A binder at this site had to satisfy two kinds of chemistry at once. The target, a UBP-type domain-containing protein from Mucorales, presented aromatic rings that invited burial alongside charged groups that needed either polar partners or continued access to water. The binder was an antibody Fv, numbered here sequentially along each chain.

Target sequence: MESSSKAKLPIGFAVEPISDCPHIPETIPLSVSKAPVCANCGDKKENWQCLTCGSILCSRYINGHMSEHSTEAGHSVCLSYSDLSVWCSQCESYIKGSVLQDIKRLAYQAKFGEVVPSAADI

Starting Fv: VH: QVQLVQSGAEVKKPGSSVKVSCKASGGTFRDYVISWVRQAPGQGLEWMGGIDGLSRTTNYAQKFQGRVTITADESTSTAYMELSSLRSEDTAVYYCARKFREGPLLDFWGQGTLVTVSS VL: DIQMTQSPSSLSASVGDRVTITCRASQSIYAKLNWYQQKPGKAPKLLIYAADILFSGVPSRFSGSGSGTDFTLTISSLQPEDFATYYCQQYFSASLTFGQGTKVEIK

The two are predicted to dock like this:
Amino acid sequence: MESSSKAKLPIGFAVEPISDCPHIPETIPLSVSKAPVCANCGDKKENWQCLTCGSILCSRYINGHMSEHSTEAGHSVCLSYSDLSVWCSQCESYIKGSVLQDIKRLAYQAKFGEVVPSAADI
Amino acid sequence: QVQLVQSGAEVKKPGSSVKVSCKASGGTFRDYVISWVRQAPGQGLEWMGGIDGLSRTTNYAQKFQGRVTITADESTSTAYMELSSLRSEDTAVYYCARKFREGPLLDFWGQGTLVTVSS
Amino acid sequence: DIQMTQSPSSLSASVGDRVTITCRASQSIYAKLNWYQQKPGKAPKLLIYAADILFSGVPSRFSGSGSGTDFTLTISSLQPEDFATYYCQQYFSASLTFGQGTKVEIK
């Protein structure tokens, strides 16, 4: 009957991923790159993938092309190739959810060459 | 370029409190989390807690729950860490450091504030 | 809290040696691990983020590897300026934790 356990809450930290982001695309392209390259500047070190259109663009620590894309295209949700975090620019927060697991598993396998068990939560 | 400037060293007696300030410049305060990390003499780094510049939500390491209070004043771009009920083992250098809310790393650190707790 | 355990606590090595420092997390943190260098009297400096990405301006002799619970920082050819203490730090949880540090001394 009980659908979830209550986690002990720390007193007030803000950087926890949210589970109720309304901006996740209804259909997420399930395609990843083993060697991501920023489409705008050619950076290979730190890239994100837009989960609306699949564009691969660099992080704020390089040239910020994913941030520009999010603003210009109105695409809010991107996946980090560095650590598999998912960010929503409209919520201004990291996000989580079961719908994100397939793309995160694919990106993990592309980055590390290992298959993550389907029961594991990335 | 100096981006995080901390208040000066303090000498405190056991049982008292200390409040260390960290003024951030060269950015938009609401884009950052300000974290506090301490280091006792000859010891490692220990995260104490942080404050989200946007939501002002705080998070504290379990070890410091009930003794640490982290606050911020956006109008002055300044974060504060107050540690109460001081003991001699609280003698340490206290660092503030900032992280973009969208990002994984503490990219700028303050110069550190030595707090000495002695009778 | 996620406990981070570094090994060794200290080591001595000669210039030119390959140095390896390990960090183990008490649970999977996937790739959410940073490495810092700290010299005496100074604040820590970021070396590597997301387990294996070299931060801008860091010499290429530094590298990181690992995922899950086991991580490694490698200095391929130790230089005199690499005398420092090295810390790993997880960011999988919003409650950040550091390893206890590894002091590297140059013989």

All structures were computed, and effects on binding were inferred from those models rather than measured. Each mutant was compared with the template, the best design up to that point. Binder residues carry a VH or VL label; all others belong to the target.

In the starting model, CDR-H3 lay against Arg60, Tyr61, Trp87 and Tyr94. VL covered Glu46, Ser82, Asp83 and the helix bearing Tyr108, Lys111 and Phe112, and both chains met Phe13.

## Mutant 1: three CDR2 positions

VH asparagine 59 to aspartate was combined with VL alanine 50 to aspartate and VL leucine 54 to glutamine. The old residues had, respectively, packed on Phe13, rested on Ser82 and grazed Lys45. The predicted loss was large, and the complex could not be modelled with confidence. New carboxylates beside an aromatic ring and near Asp83 may have been costly, but no single substitution could be blamed.

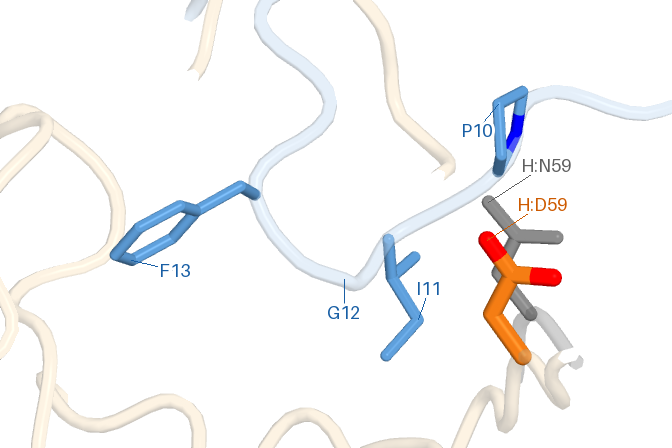
VH asparagine 59 to aspartate near Pro10, Ile11, Gly12 and Phe13, with the old side chain gray, the new one orange and target residues blue. The close-ups each come from a single predicted structure, whose polar contacts are dashed; some don't hold up in repeat predictions, and the text doesn't count them.

## Mutant 2: VH 52

VH aspartate 52 to leucine replaced a CDR-H2 residue that only brushed Ala14. It came out behind in the prediction. The leucine found no steady contact, while CDR-H3 rearranged its polar bonds to Glu92 and Tyr94. Perhaps the aspartate had supported its own loop; the contacts gave no clear explanation.

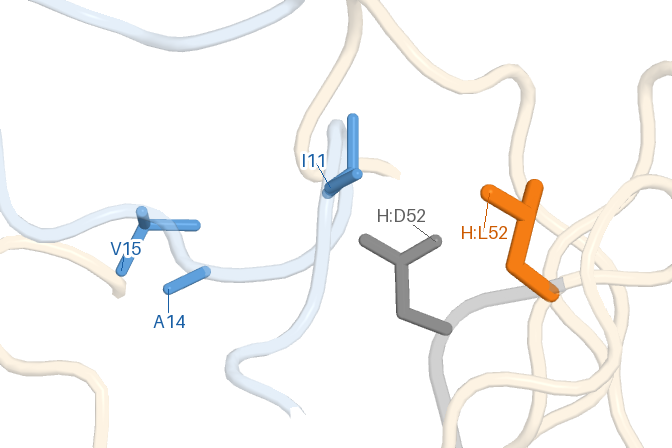
VH aspartate 52 to leucine, with Ile11, Ala14 and Val15.

## Mutant 3: VH 102 and 107

In CDR-H3, VH glutamate 102 to arginine accompanied VH aspartate 107 to serine. The first acid had formed a salt bridge with Arg60 and packed on Trp87; the second hardly reached Tyr61. This mutant fell far behind in the prediction, with no reliable binding mode. Facing Arg60 with another arginine was the likeliest cause, though the serine was not tested separately.

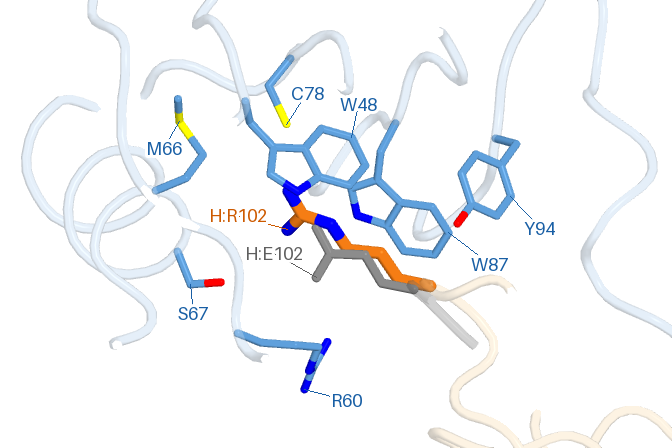
VH glutamate 102 to arginine, with target residues including Trp48, Arg60, Trp87 and Tyr94.

## Mutant 4: VH 103 and VL 31

VH glycine 103 to threonine was paired with VL alanine 31 to glycine. The glycine backbone had hydrogen-bonded to Tyr94, and the alanine had leaned on Phe112. A predicted loss followed. The threonine kept the bond and reached Tyr61, but the Fv shifted, VL Gly31 scarcely met Phe112, and VH Arg101 lost its bond to the Glu92 backbone. Either a crowded loop or the missing methyl could have been responsible.

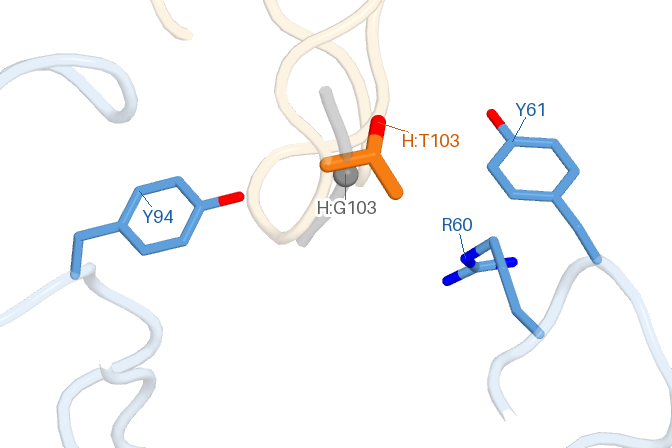
VH glycine 103 to threonine, with Arg60, Tyr61 and Tyr94.

## Mutant 5: VL 94

VL alanine 94 to serine added a hydroxyl where CDR-L3 touched Phe13 and Glu16. The prediction was essentially unchanged, and the template stayed. Serine made the same contacts, suggesting that either small side chain would serve.

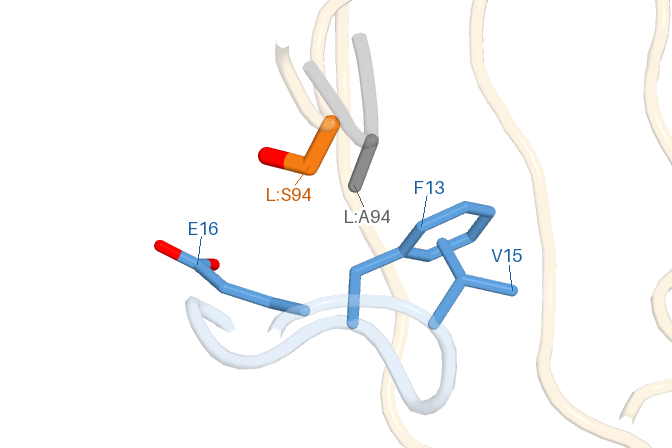
VL alanine 94 to serine, with Phe13, Val15 and Glu16.

## Mutant 6: VL 52

VL aspartate 52 to phenylalanine altered the CDR-L2 residue that formed a salt bridge with Lys111. This alone brought a large predicted loss and left the docking uncertain. The ring probably could not replace the charge pairing, and its bulk may have added to the cost.

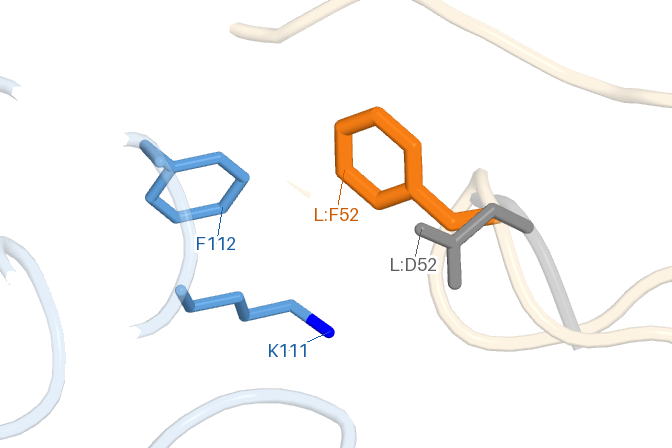
VL aspartate 52 to phenylalanine, with Lys111 and Phe112.

## Mutant 7: VH 35 and 100, VL 92

Here VH serine 35 to valine joined VH phenylalanine 100 to tyrosine and VL phenylalanine 92 to tyrosine. Only VH Phe100 had held steady contacts, against Arg60 and Tyr61. The trio came out ahead in the prediction and became the template. VH Tyr100 preserved that packing, VL Tyr92 just reached Asp121, and VH Val35 made no steady contact. Hydroxyls may have suited these polar surroundings, but such small contact changes did little to explain the gain.

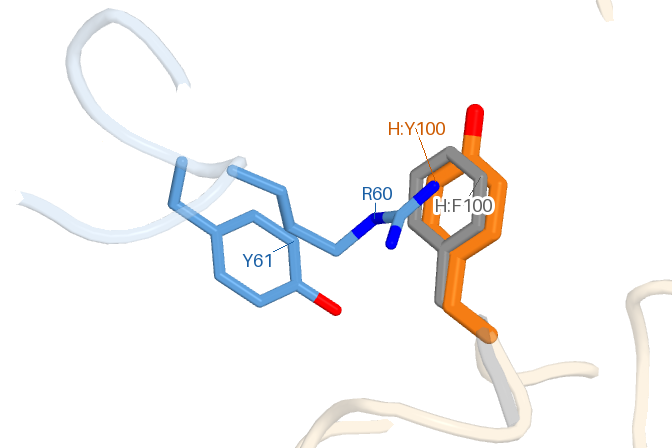
VH phenylalanine 100 to tyrosine, with Arg60 and Tyr61.

## Mutant 8: VH 102 and VL 53

VH glutamate 102 to aspartate shortened the acid that paired with Arg60 and now lay on both Trp48 and Trp87. Alongside it, VL isoleucine 53 to threonine changed a residue packed against Glu46 and Ser82. Together they gave a predicted loss. The aspartate kept Arg60 and Trp87, left Trp48 and added a backbone hydrogen bond to Tyr94, whereas the threonine only skimmed Lys45, Ser82 and Lys111. Poorer VL packing seemed the more plausible cause.

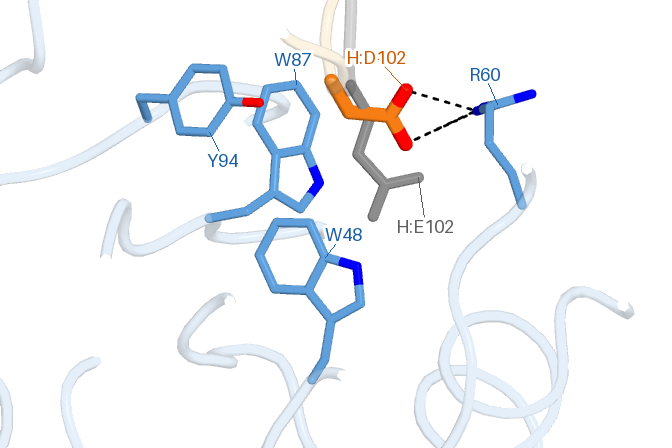
VH glutamate 102 to aspartate, with Trp48, Arg60, Trp87 and Tyr94.

## Mutant 9: VH 99, VL 55 and 96

This mutant carried VH lysine 99 to glycine, VL phenylalanine 55 to histidine and VL leucine 96 to tryptophan. The lysine and leucine had both packed on Phe13; the phenylalanine had no steady partner. The prediction put it far behind. The tryptophan met Phe13 and Ala14, but the glycine lost Phe13 and the histidine found nothing. The Fv moved, gaining contacts at Arg60 and Tyr61 while losing the VH Arg101 bond to Glu92. Reshaping the space around Phe13 may have unseated it.

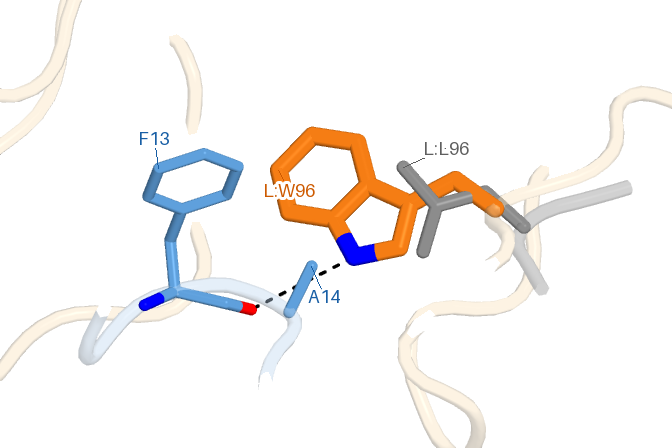
VL leucine 96 to tryptophan, with Phe13 and Ala14.

## Mutant 10: VL 53

VL isoleucine 53 to threonine, at the contact with Glu46 and Ser82, was next made alone. The result was a large predicted loss. Threonine again made only glancing contacts, and new interactions of VL Lys32 and VL Ala50 with Asp83 did not compensate. Despite its polar neighbours, this spot apparently needed isoleucine's larger nonpolar surface. The milder loss in mutant 8 suggested that VH Asp102 had offset some of the damage.

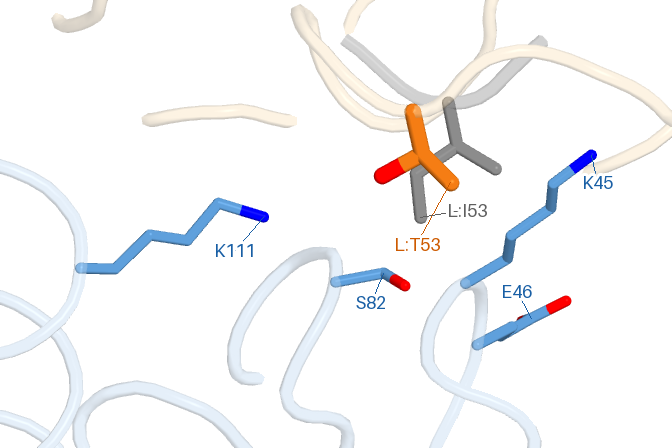
VL isoleucine 53 to threonine, with Lys45, Glu46, Ser82 and Lys111.

## Mutant 11: VH 102 and VL 55

VH glutamate 102 to aspartate returned with VL phenylalanine 55 to tryptophan. The glutamate had engaged Arg60, Trp48 and Trp87, while the phenylalanine lacked a steady contact. A predicted gain made this the new template. The aspartate again held Arg60 and Trp87 and bonded through its backbone to Tyr94, and the larger indole reached Tyr61. Both could have contributed.

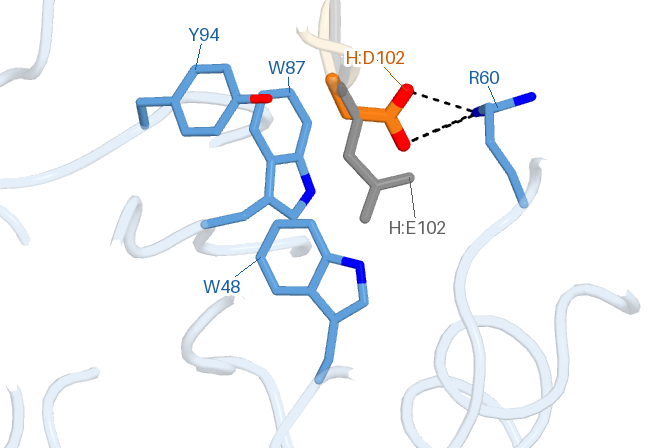
VH glutamate 102 to aspartate, with Trp48, Arg60, Trp87 and Tyr94.

## Mutant 12: VH 35 and 102

VH valine 35 to serine and VH aspartate 102 to glutamate restored two starting residues. The valine by now packed on Phe13, and the aspartate engaged Arg60, Trp87 and Tyr94. The reversion came out behind in the prediction. Serine barely reached Phe13; glutamate kept the salt bridge, but its backbone bonded to Arg60 instead of Tyr94. This supported the template's pair without separating their contributions.

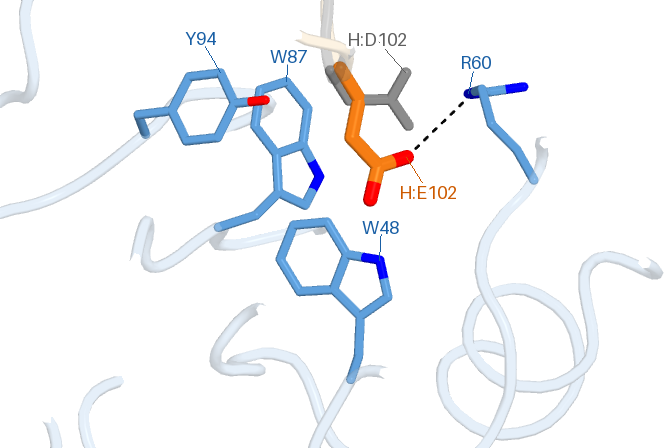
VH aspartate 102 to glutamate, with Trp48, Arg60, Trp87 and Tyr94.

## Mutant 13: VL 51

VL alanine 51 to valine enlarged a CDR-L2 residue with no steady target contact. It produced a predicted gain and was carried forward. Valine made no steady contact either, but framework VL Ser67 switched its hydrogen bond from Tyr108 to Glu114, and VL Lys32 lost its bond to Ser85. The benefit was presumably indirect, perhaps through the seating of neighbouring loops.

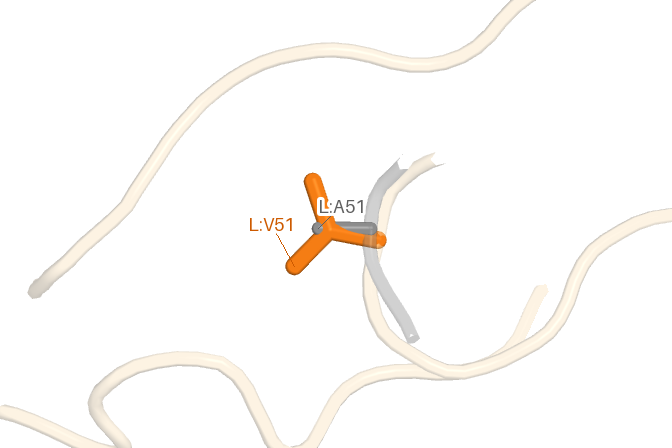
VL alanine 51 to valine, with no target residue close enough to draw.

## Mutant 14: VH 59, VL 31 and 96

VH asparagine 59 to proline came with VL alanine 31 to valine and VL leucine 96 to tryptophan. The asparagine had grazed Ala14, the alanine had packed on Asp83 and Phe112, and the leucine on Phe13. The predicted loss was large. Proline reached Phe13 and valine kept both partners, but tryptophan packed on Ala14 instead of Phe13. VH contacts with Phe13, Val15 and Tyr61 disappeared elsewhere. As in mutant 9, the indole may have been too bulky, although it was never tested alone.

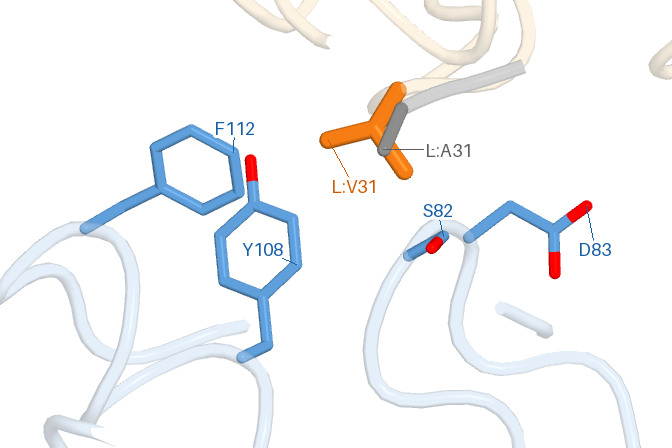
VL alanine 31 to valine, with Ser82, Asp83, Tyr108 and Phe112.

## Mutant 15: VH 107, VL 52 and 54

The substitutions were VH aspartate 107 to asparagine, VL aspartate 52 to histidine and VL leucine 54 to asparagine. In this template the old residues only lightly touched Tyr61, Lys111 and Lys45, respectively. The combination finished far behind in the prediction. Histidine hydrogen-bonded to Lys111 and both asparagines stayed marginal, while VL Ile53 lost Ser82 and VH Pro104 lost Tyr61. Residues with little direct contact may have been holding their neighbours in place.

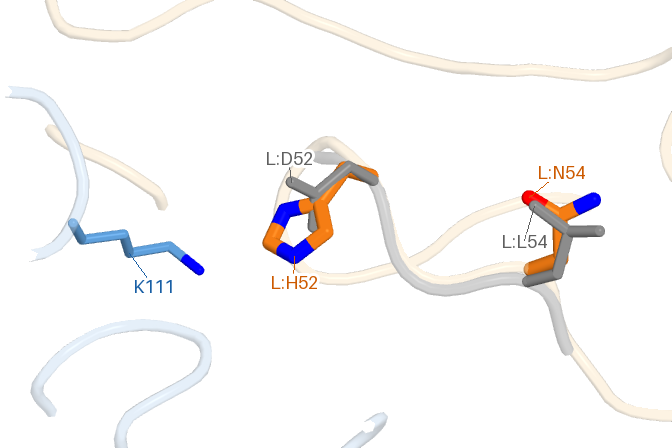
VL aspartate 52 to histidine and VL leucine 54 to asparagine, with Lys111.

## Mutant 16: VH 59, VL 32 and 49

VH asparagine 59 to tyrosine was made with VL lysine 32 to histidine and VL tyrosine 49 to phenylalanine. The asparagine had brushed Ala14, the lysine had lain against Asp83, and the framework tyrosine had packed on and hydrogen-bonded to Glu46. A large predicted loss resulted, with no trustworthy complex. Removing a hydroxyl and a positive charge beside two acids was a plausible cause, as was added bulk in VH.

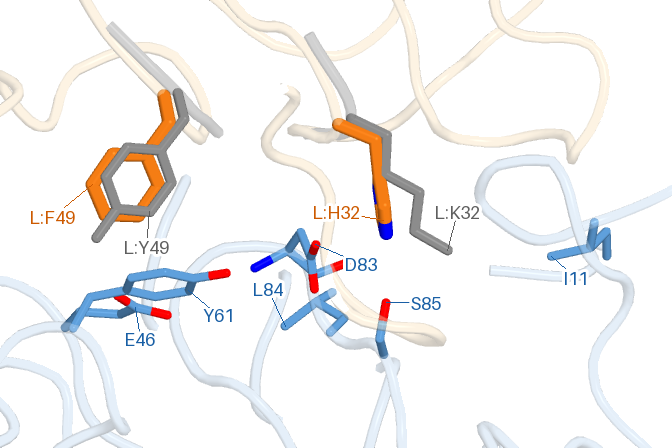
VL tyrosine 49 to phenylalanine and VL lysine 32 to histidine, laid onto the template's pose, with target residues including Glu46, Asp83 and Ser85.

## What the target asked for

The best design was mutant 13, which came out far ahead of the start in the prediction and had a confidently modelled interface. It carried VH Val35, Tyr100 and Asp102, and VL Val51, Trp55 and Tyr92.

Final Fv: VH: QVQLVQSGAEVKKPGSSVKVSCKASGGTFRDYVIVWVRQAPGQGLEWMGGIDGLSRTTNYAQKFQGRVTITADESTSTAYMELSSLRSEDTAVYYCARKYRDGPLLDFWGQGTLVTVSS VL: DIQMTQSPSSLSASVGDRVTITCRASQSIYAKLNWYQQKPGKAPKLLIYAVDILWSGVPSRFSGSGSGTDFTLTISSLQPEDFATYYCQQYYSASLTFGQGTKVEIK

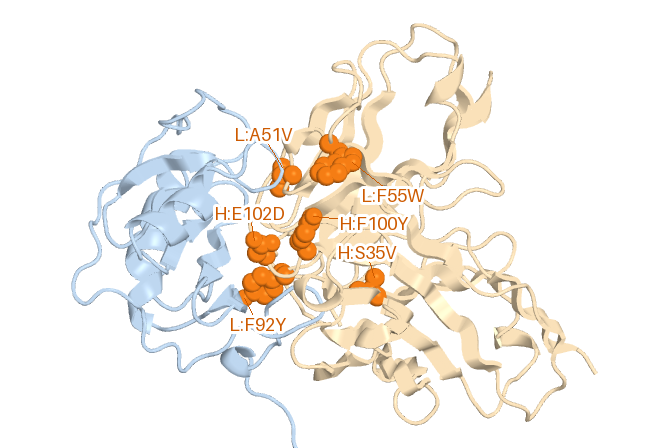
The final complex, with the target pale blue, the binder pale orange and side chains that differ from the start as orange spheres.

The predictions favored an acid facing Arg60, probably the shorter VH Asp102, whose backbone joined VH Gly103 in bonding to Tyr94. Tyr61 took aromatic and nonpolar cover from VH Tyr100, Pro104 and Leu105 and VL Trp55. Phe13 was surrounded by VH Lys99 and Leu106 and VL Gln89, Tyr91 and Leu96.

Across VL, the favored model placed tyrosine hydroxyls at 49 and 91 against Glu46 and Asp83, and Tyr30 against Tyr108. Single substitutions gave the firmest guidance: isoleucine at VL 53, valine at VL 51, aspartate at both VH 52 and VL 52, and either alanine or serine at VL 94.

The predictions argued against threonine at VL 53 and against hydrophobic replacements for either aspartate 52. Less certainly, since they appeared only in combinations, they also disfavored arginine at VH 102, tryptophan at VL 96 and changes at VH 59.